# A minibinder on the arginine-rich face of RecX

The binder in this study covered a largely helical surface of the regulatory protein RecX from Sporomusaceae. Arginines dominated that surface, with glutamines and a few aromatic and aliphatic side chains set among them. All structures and effects on binding described here were computed rather than measured, and they may be mistaken.

Target sequence: MNTSREVVKAALQMLQRRFYSKQELAEKLRRKGAAEEALQEALAQLEQWNYLNDQRLCKRQVLLKVQEGRYGRLRIEQILRQKGFAGEDVAEAWEAQEDELPSEEERALRLLQRRFRSGGEEEQRLLRFLWQRGFSAAVARRTVALYLADNGASS

Starting sequence of the 87-residue minibinder: MSLRERFNLSDEEFDDVSEELFNEAFDIAKKYAPGLDIDKMGEGLFATRVEGQPAADKLIEAFNKLADTEEQREAFRKVVLKIRDLL

Here is the predicted structure of the unmutated complex.
Amino acid sequence: MNTSREVVKAALQMLQRRFYSKQELAEKLRRKGAAEEALQEALAQLEQWNYLNDQRLCKRQVLLKVQEGRYGRLRIEQILRQKGFAGEDVAEAWEAQEDELPSEEERALRLLQRRFRSGGEEEQRLLRFLWQRGFSAAVARRTVALYLADNGASS
Amino acid sequence: MSLRERFNLSDEEFDDVSEELFNEAFDIAKKYAPGLDIDKMGEGLFATRVEGQPAADKLIEAFNKLADTEEQREAFRKVVLKIRDLL
Repeated sequence: MNTSREVVKAALQMLQRRFYSKQELAEKLRRKGAAEEALQEALAQLEQWNYLNDQRLCKRQVLLKVQEGRYGRLRIEQILRQKGFAGEDVAEAWEAQEDELPSEEERALRLLQRRFRSGGEEEQRLLRFLWQRGFSAAVARRTVALYLADNGASS
Repeated sequence: MSLRERFNLSDEEFDDVSEELFNEAFDIAKKYAPGLDIDKMGEGLFATRVEGQPAADKLIEAFNKLADTEEQREAFRKVVLKIRDLL
């Protein structure tokens, strides 16, 4: 693909099927043989037309990942960075909707209750589960303390 | 190329593998380096998955200072590098 028009056409076909960060879209178009000058012109045009907007897209992806209920903030940020979003876009995406999202502790508690329904798990297993799901050490400790108090009281 | 990309892992498969590796690393540390701070262990394993070798090296060094034998050090290093490779 030697012209920006050819690259724009290919990019729009890809964007019809799924979302891409600007960086991920650029990488895939390079693999399809887009010439670098044509690629940069196409990306600028797509941004001008608002078909590419990493800030808006990142905000939507944070919301969707929080709603899935599988991961803490650290893991969600890792996933979005792997999809080519810049760290400042990821941080802004959290700040823009922080008051409307459930807290990290609330989400972690629901995850423990869903994953370990019967209770009986030792503290360290609960902690390492939350850590590998991307919750901070402070959130994990507070959540496990709440979880064990609830399940211990109900025994 | 990460294990995730190499084996085309779904999110659920990634979570299962990551969970197993974290559990294995903690079991080794509990057995051979019980003095290792478990909060720093959890943070270090997650950082290994995000940052790769620099975080892996820090965690391995901390374990190696507490472990008694080279066999114990190699066992822990092997698991930590598997977690790095999920990256």

In the starting model, helix 2 of the binder ran past the target's Arg70, Tyr71, Arg115 and the stretch from Arg128 to Arg133. Helix 3 reached the target's Leu74, Arg75, Gln78, Gln124, Ala137 and Arg141. Every substitution below was made in the binder, and each trial was compared with the parent sequence, meaning the best design up to that point.

## Helices 2 and 3 across the basic surface

Trial 1 introduced Asp11Thr/Glu43Asp, which was expected to reduce affinity. In the parent sequence, Asp11 on helix 2 formed a salt bridge with the target's Lys65, and Glu43 on helix 3 rested against its Ala137. Threonine removed a negative charge, while aspartate kept one on a shorter side chain. The variant could not be placed reliably on the target, so its new contacts were unknown.

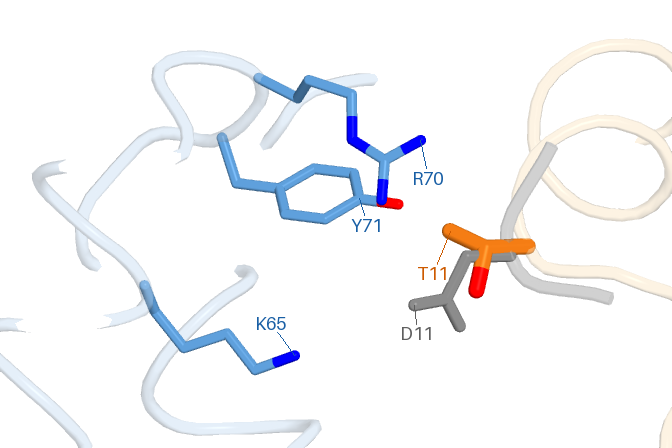
Asp11Thr near the target's Lys65, Arg70 and Tyr71, with the old side chain in gray, the new one in orange and target residues in blue. In every panel, a dashed line is a polar contact in that particular model; a bond that most other predictions lack is treated as absent in the text.

In trial 2, Glu19Arg/Asp39Gly was also expected to lower affinity. Glu19 on helix 2 had paired with the target's Arg115 and lain against its Phe129 and Gln132, while Asp39 on helix 3 had paired with its Arg141. No dependable binding arrangement emerged for the variant. Reversing one negative charge and deleting another plausibly made the binder a poorer match for so basic a surface.

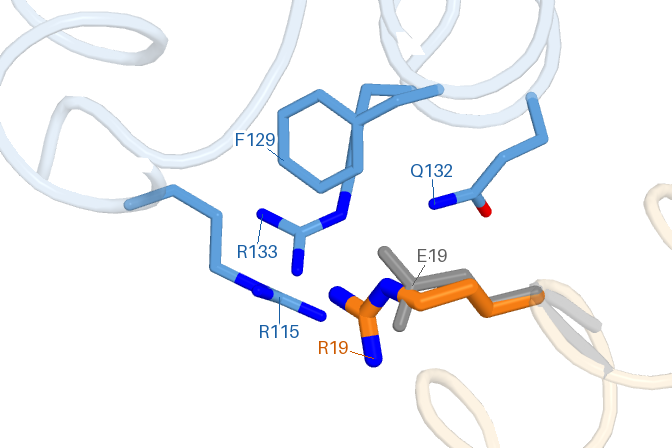
Glu19Arg, with the variant laid onto the earlier design's pose, beside the target's Arg115, Phe129, Gln132 and Arg133.

Ser10Asn/Ile38Thr, in trial 3, was expected to enhance affinity. Position 10, in a loop, made no lasting contact with the target as either residue. On helix 3, Thr38 leaned on the target's Gln124 as isoleucine had, and its hydroxyl group may have suited that polar neighbor better. The binder's C-terminal Leu87 also came to rest on the target's Gln78. These small shifts did not clearly explain the gain. Both substitutions entered the parent sequence.

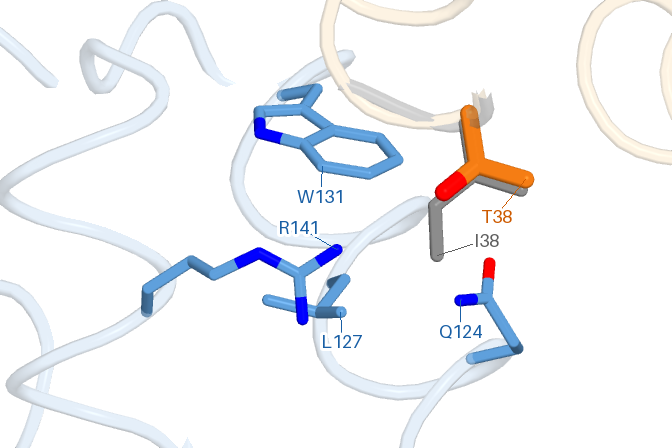
Ile38Thr among the target's Gln124, Leu127, Trp131 and Arg141.

Trial 4 tested Phe26Glu/Val50Leu, and affinity was expected to fall sharply. Phe26 on helix 2 had packed against the target's Arg128 and Trp131, and Val50 on helix 3 against its Gln78. The variant had no trustworthy pose. An aromatic ring offers a broad face to both tryptophan and arginine, which glutamate cannot do despite its complementary charge. The larger leucine may have contributed too, and the pair was discarded.

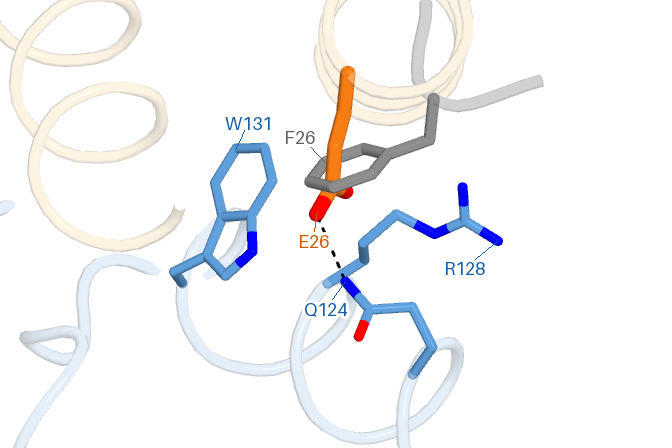
Phe26Glu next to the target's Gln124, Arg128 and Trp131.

## The region around the target's Arg75 and the binder's outer positions

With Met41Leu/Leu87Asp, trial 5 was expected to enhance affinity. Position 41 on helix 3 had no steady target contact before or after. At the C-terminus, Leu87 had simply touched the target's Gln78. Asp87 formed a salt bridge with the target's Arg75, a hydrogen bond with its Gln78 and a backbone-mediated hydrogen bond with its Gln82.

A carboxylate fitted this polar, positive site well and was the likelier source of the gain, although it was not tested alone. Elsewhere, the binder's Asn23 gained packing against the target's Arg128, while binder Ser18 lost packing against target Gln132 and binder Glu19 lost a salt bridge to target Arg133. Both substitutions were carried forward.

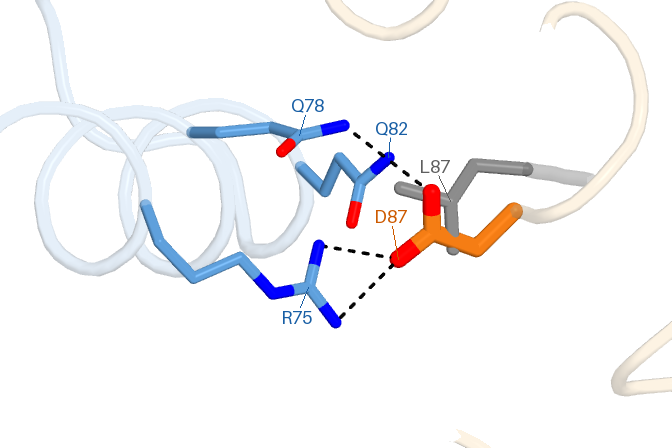
Leu87Asp with the target's Arg75, Gln78 and Gln82.

Trial 6, Glu5Lys/Leu81Phe, was expected to leave affinity essentially unchanged. Neither position, on helices 1 and 5 respectively, held a steady contact with the target in either form, which probably explained why a charge reversal and a larger ring were tolerated. The binder's Asp87 gained a hydrogen bond to the target's Gln82, and its Arg49 lost a backbone hydrogen bond with the target's Gln78. The parent sequence was retained.

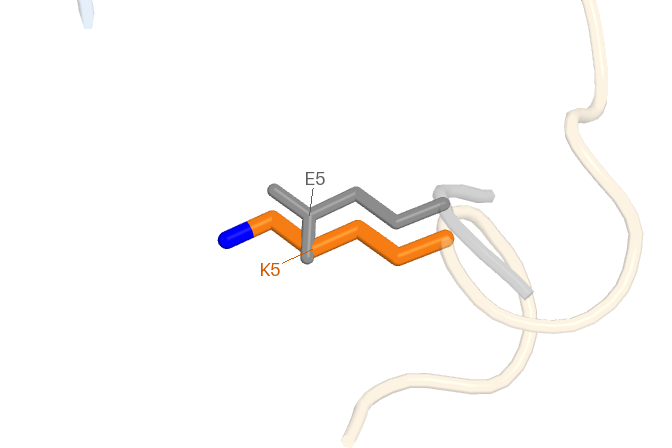
Glu5Lys, with no target residue close enough to be drawn.

For Val50Leu/Asp87Ser in trial 7, a large reduction in affinity was expected. Leu50 lay against the target's Gln78 as valine had. Ser87, however, only grazed the target's Gln78 and Gln82, without aspartate's hydrogen bonds or its salt bridge to the target's Arg75. The loss of that polar network offered a ready explanation, although a cost from leucine could not be excluded.

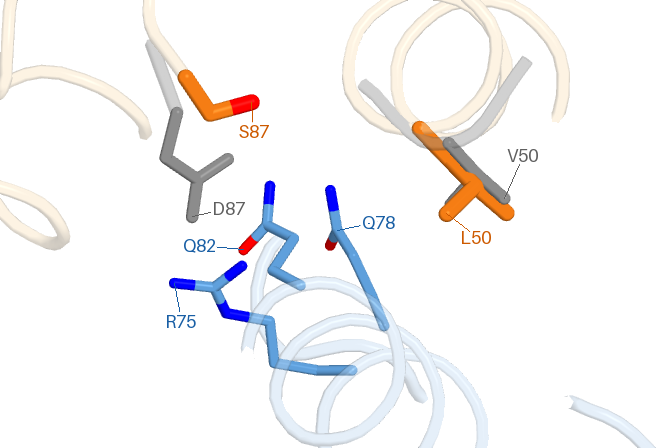
Asp87Ser and Val50Leu near the target's Arg75, Gln78 and Gln82.

Trial 8 brought Phe14Leu/Thr48Ser, a pair expected to enhance affinity. Phe14 on helix 2 had packed against the target's Arg75, which the smaller leucine scarcely reached. Position 48 on helix 3 made no steady contact either way. The binder's Asp87 gained packing against the target's Gln82, but binder Asp39 lost packing against target Ala137, and binder Glu43 and Arg49 lost hydrogen bonds to the backbone of target Ala137 and Gln132, respectively. The contacts did not account for the improvement. Both substitutions joined the parent sequence.

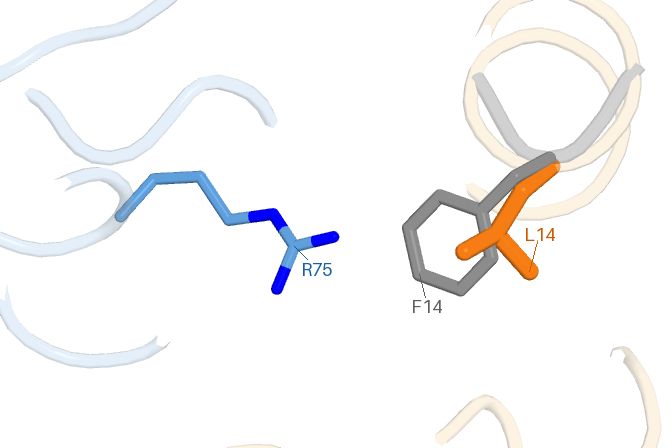
Phe14Leu beside the target's Arg75.

In trial 9, Gly42Phe/Asp87Leu was expected to reduce affinity greatly. Gly42 on helix 3 had just brushed the target's Trp131, and Asp87 had engaged its Arg75, Gln78 and Gln82. The variant's position on the target was left uncertain. Restoring leucine removed the carboxylate, and a phenyl ring in place of glycine may have crowded the tryptophan.

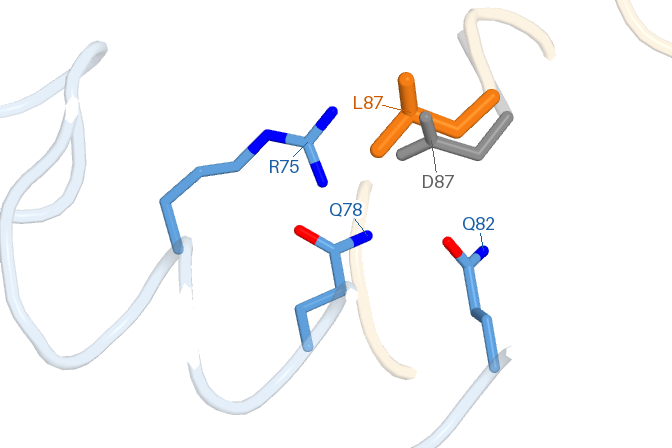
Asp87Leu facing the target's Arg75, Gln78 and Gln82.

## The face of helix 2 and its neighbors on helix 3

Asp15Phe/Glu19Leu, in trial 10, was expected to cause a steep drop in affinity. Asp15 had hydrogen-bonded to the target's Tyr71 and packed against both that ring and its Arg133. Glu19, one helical turn along, had paired with the target's Arg115 beside its Phe129. No credible complex was obtained. Despite the aromatic neighbors, hydrophobic side chains here probably could not replace the hydrogen bonding and charge of the acids.

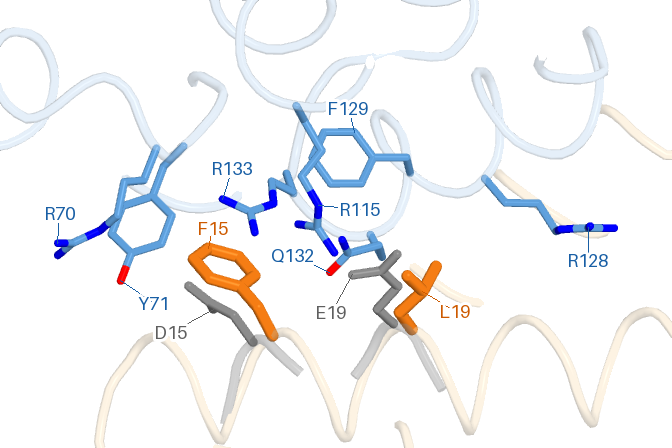
Asp15Phe and Glu19Leu with target residues including Tyr71, Arg115, Phe129 and Arg133.

Trial 11 combined Glu43Gln/Val50Leu and was expected to reduce affinity. Gln43 still lay against the target's Ala137 and Leu50 against its Gln78, so the contacts did not explain the decline. Losing a negative charge or altering the fit at position 50 could each have mattered. Val50Leu had now appeared in three variants with lower predicted affinity, though always with another substitution.

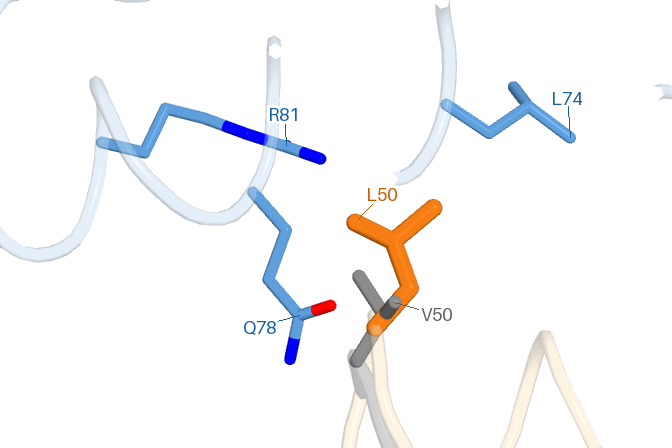
Val50Leu near the target's Leu74, Gln78 and Arg81.

A marked reduction in affinity was expected from Asp11Gly/Glu19Pro in trial 12. In this parent sequence, Asp11 paired with the target's Arg70 and Glu19 with its Arg115. The variant could not be positioned with confidence. Besides removing these charges, the substitutions may have destabilized helix 2, since glycine adds flexibility and proline lacks the amide hydrogen needed within a helix.

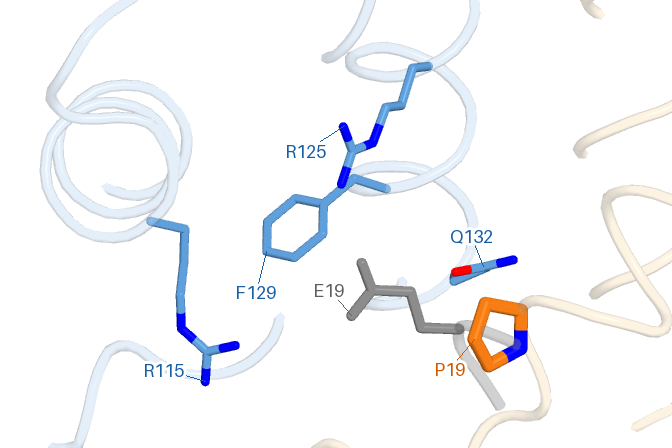
Glu19Pro beside the target's Arg115, Arg125, Phe129 and Gln132.

In trial 13, Phe22Ser/Phe26Gln was expected to reduce affinity substantially. Phe22 had covered the target's Trp131 and Gln132, but serine reached only Gln132. Gln26 stayed against the target's Arg128 and Trp131 while losing phenylalanine's contact with its Gln124. The binder's Asp39 and Asp87 also lost packing against the target's Arg141 and Gln82, respectively. The two rings seemed to provide a nonpolar surface around the tryptophan that smaller polar residues could not match.

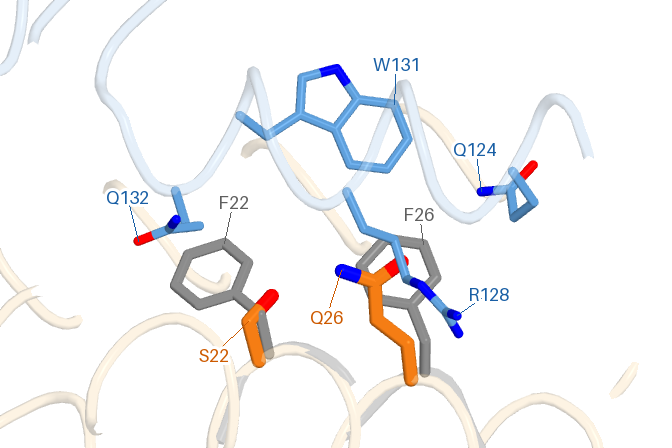
Phe26Gln and Phe22Ser against the target's Gln124, Arg128, Trp131 and Gln132.

Trial 14 made Glu12Tyr/Ser18Glu, and affinity was expected to decline strongly. On helix 2, Glu12 had been only in marginal contact with the target's Arg70, while Ser18 hydrogen-bonded to its Gln132. The variant gave no reliable pose. Glutamate may have been too long for the space that serine occupied, although the effect of the tyrosine could not be separated from this.

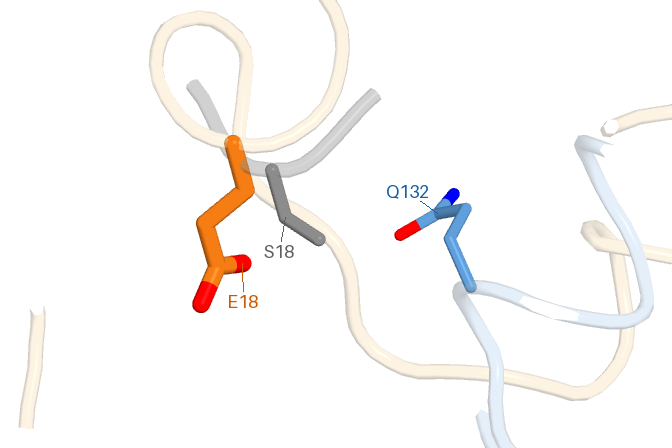
Ser18Glu, with the variant laid onto the earlier design's pose, next to the target's Gln132.

## Around the target's Trp131, Gln132 and Gln78

For Asp39Tyr/Gly42Val in trial 15, the expected result was a large loss of affinity. Tyr39 spread across the target's Trp131, Ala137 and Arg141, with a hydrogen bond to the arginine replacing aspartate's salt bridge. Val42 packed against the target's Trp131, which glycine had hardly met, while the binder's Phe22 lost its contact with that ring. The added bulk may have displaced useful packing, and it evidently did not compensate for what was lost.

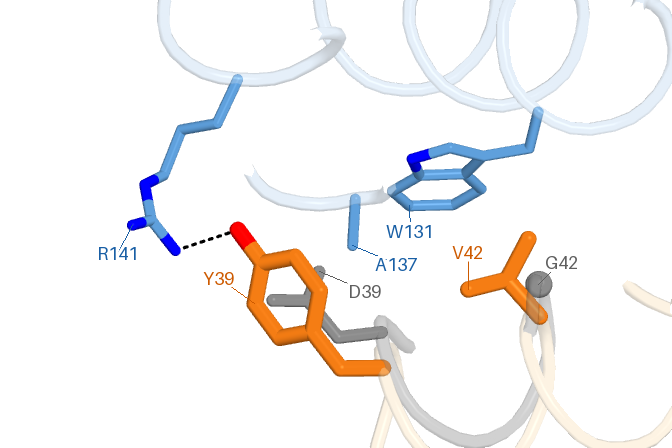
Asp39Tyr and Gly42Val with the target's Trp131, Ala137 and Arg141.

Ser18His/Asp87Glu, in trial 16, was expected to reduce affinity by a wide margin. His18 kept the hydrogen bond to the target's Gln132 and added packing there. Glu87 kept the salt bridge to the target's Arg75 but lost the contacts with its Gln78 and Gln82. The binder's Phe26 and Asp39 also lost packing against the target's Gln124 and Arg141, respectively. Either larger side chain may have shifted the fit, suggesting that length mattered as well as chemistry.

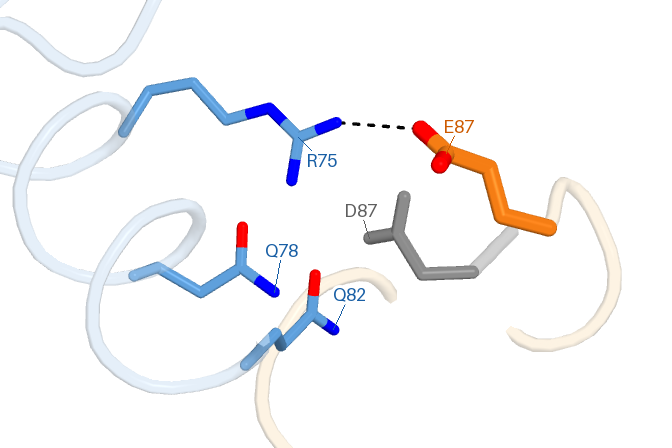
Asp87Glu near the target's Arg75, Gln78 and Gln82.

Trial 17 introduced Arg49Val/Asp87Thr, which was expected to reduce affinity. Arg49 on helix 3 had packed against the target's Arg75 despite their like charges, whereas valine only skimmed its Gln78. Thr87 hydrogen-bonded to the target's Gln78 and Gln82 but formed no salt bridge. The binder's Ser18 gained packing against the target's Gln132, while its Phe22 and Phe46 lost packing against the target's Trp131 and Gln132, respectively. Any relief of repulsion was apparently outweighed by the lost packing and charge pairing.

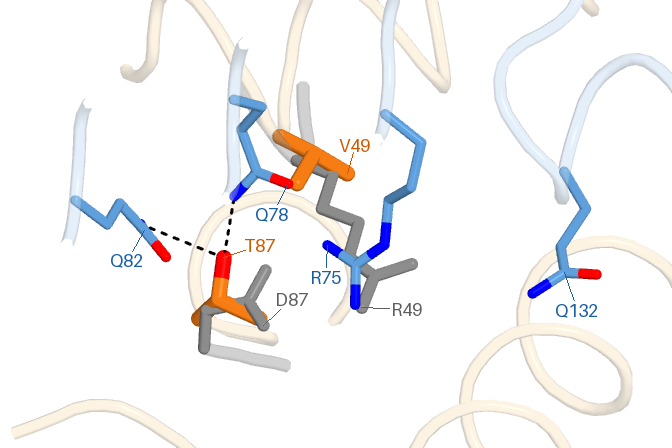
Asp87Thr and Arg49Val among the target's Arg75, Gln78, Gln82 and Gln132.

## The resulting interface

The best design was the one from trial 8, carrying Ser10Asn/Phe14Leu/Ile38Thr/Met41Leu/Thr48Ser/Leu87Asp. Its interface was modelled with confidence, and it was expected to have far higher affinity than the starting design.

Final sequence: MSLRERFNLNDEELDDVSEELFNEAFDIAKKYAPGLDTDKLGEGLFASRVEGQPAADKLIEAFNKLADTEEQREAFRKVVLKIRDLD

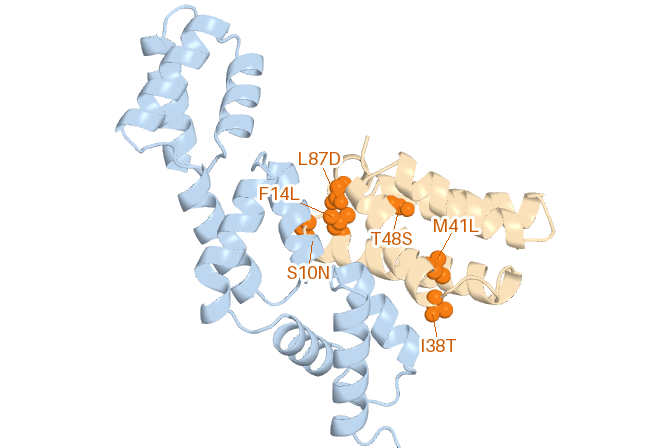
The whole final complex, with the target in pale blue, the binder in pale orange and the side chains that differ from the start as orange spheres.

Because substitutions came in pairs, the preferences at single positions remained inferences. The predictions favored acidic binder residues opposite the target's arginines: Asp11 at Arg70, Glu19 at Arg115, Asp39 at Arg141 and Asp87 at Arg75, together with Asp15 beside Tyr71 and Arg133. At position 87, aspartate combined charge with a length suited to the target's Gln78 and Gln82, and every variant that replaced it fared worse.

Between these charges, the predictions favored aromatic rings at binder positions 22 and 26 around the target's Trp131, with a small hydrogen-bonding residue at 18, glycine at 42 and valine at 50. The binder's Phe46, against the target's Leu74 and Arg75, and its Asn23, hydrogen-bonded to the target's Arg128, also supported the modelled interface but were never varied. The predictions argued against removing or reversing the interfacial negative charges, exchanging those two rings for polar residues, breaking helix 2, or enlarging the small side chains simply to add contact.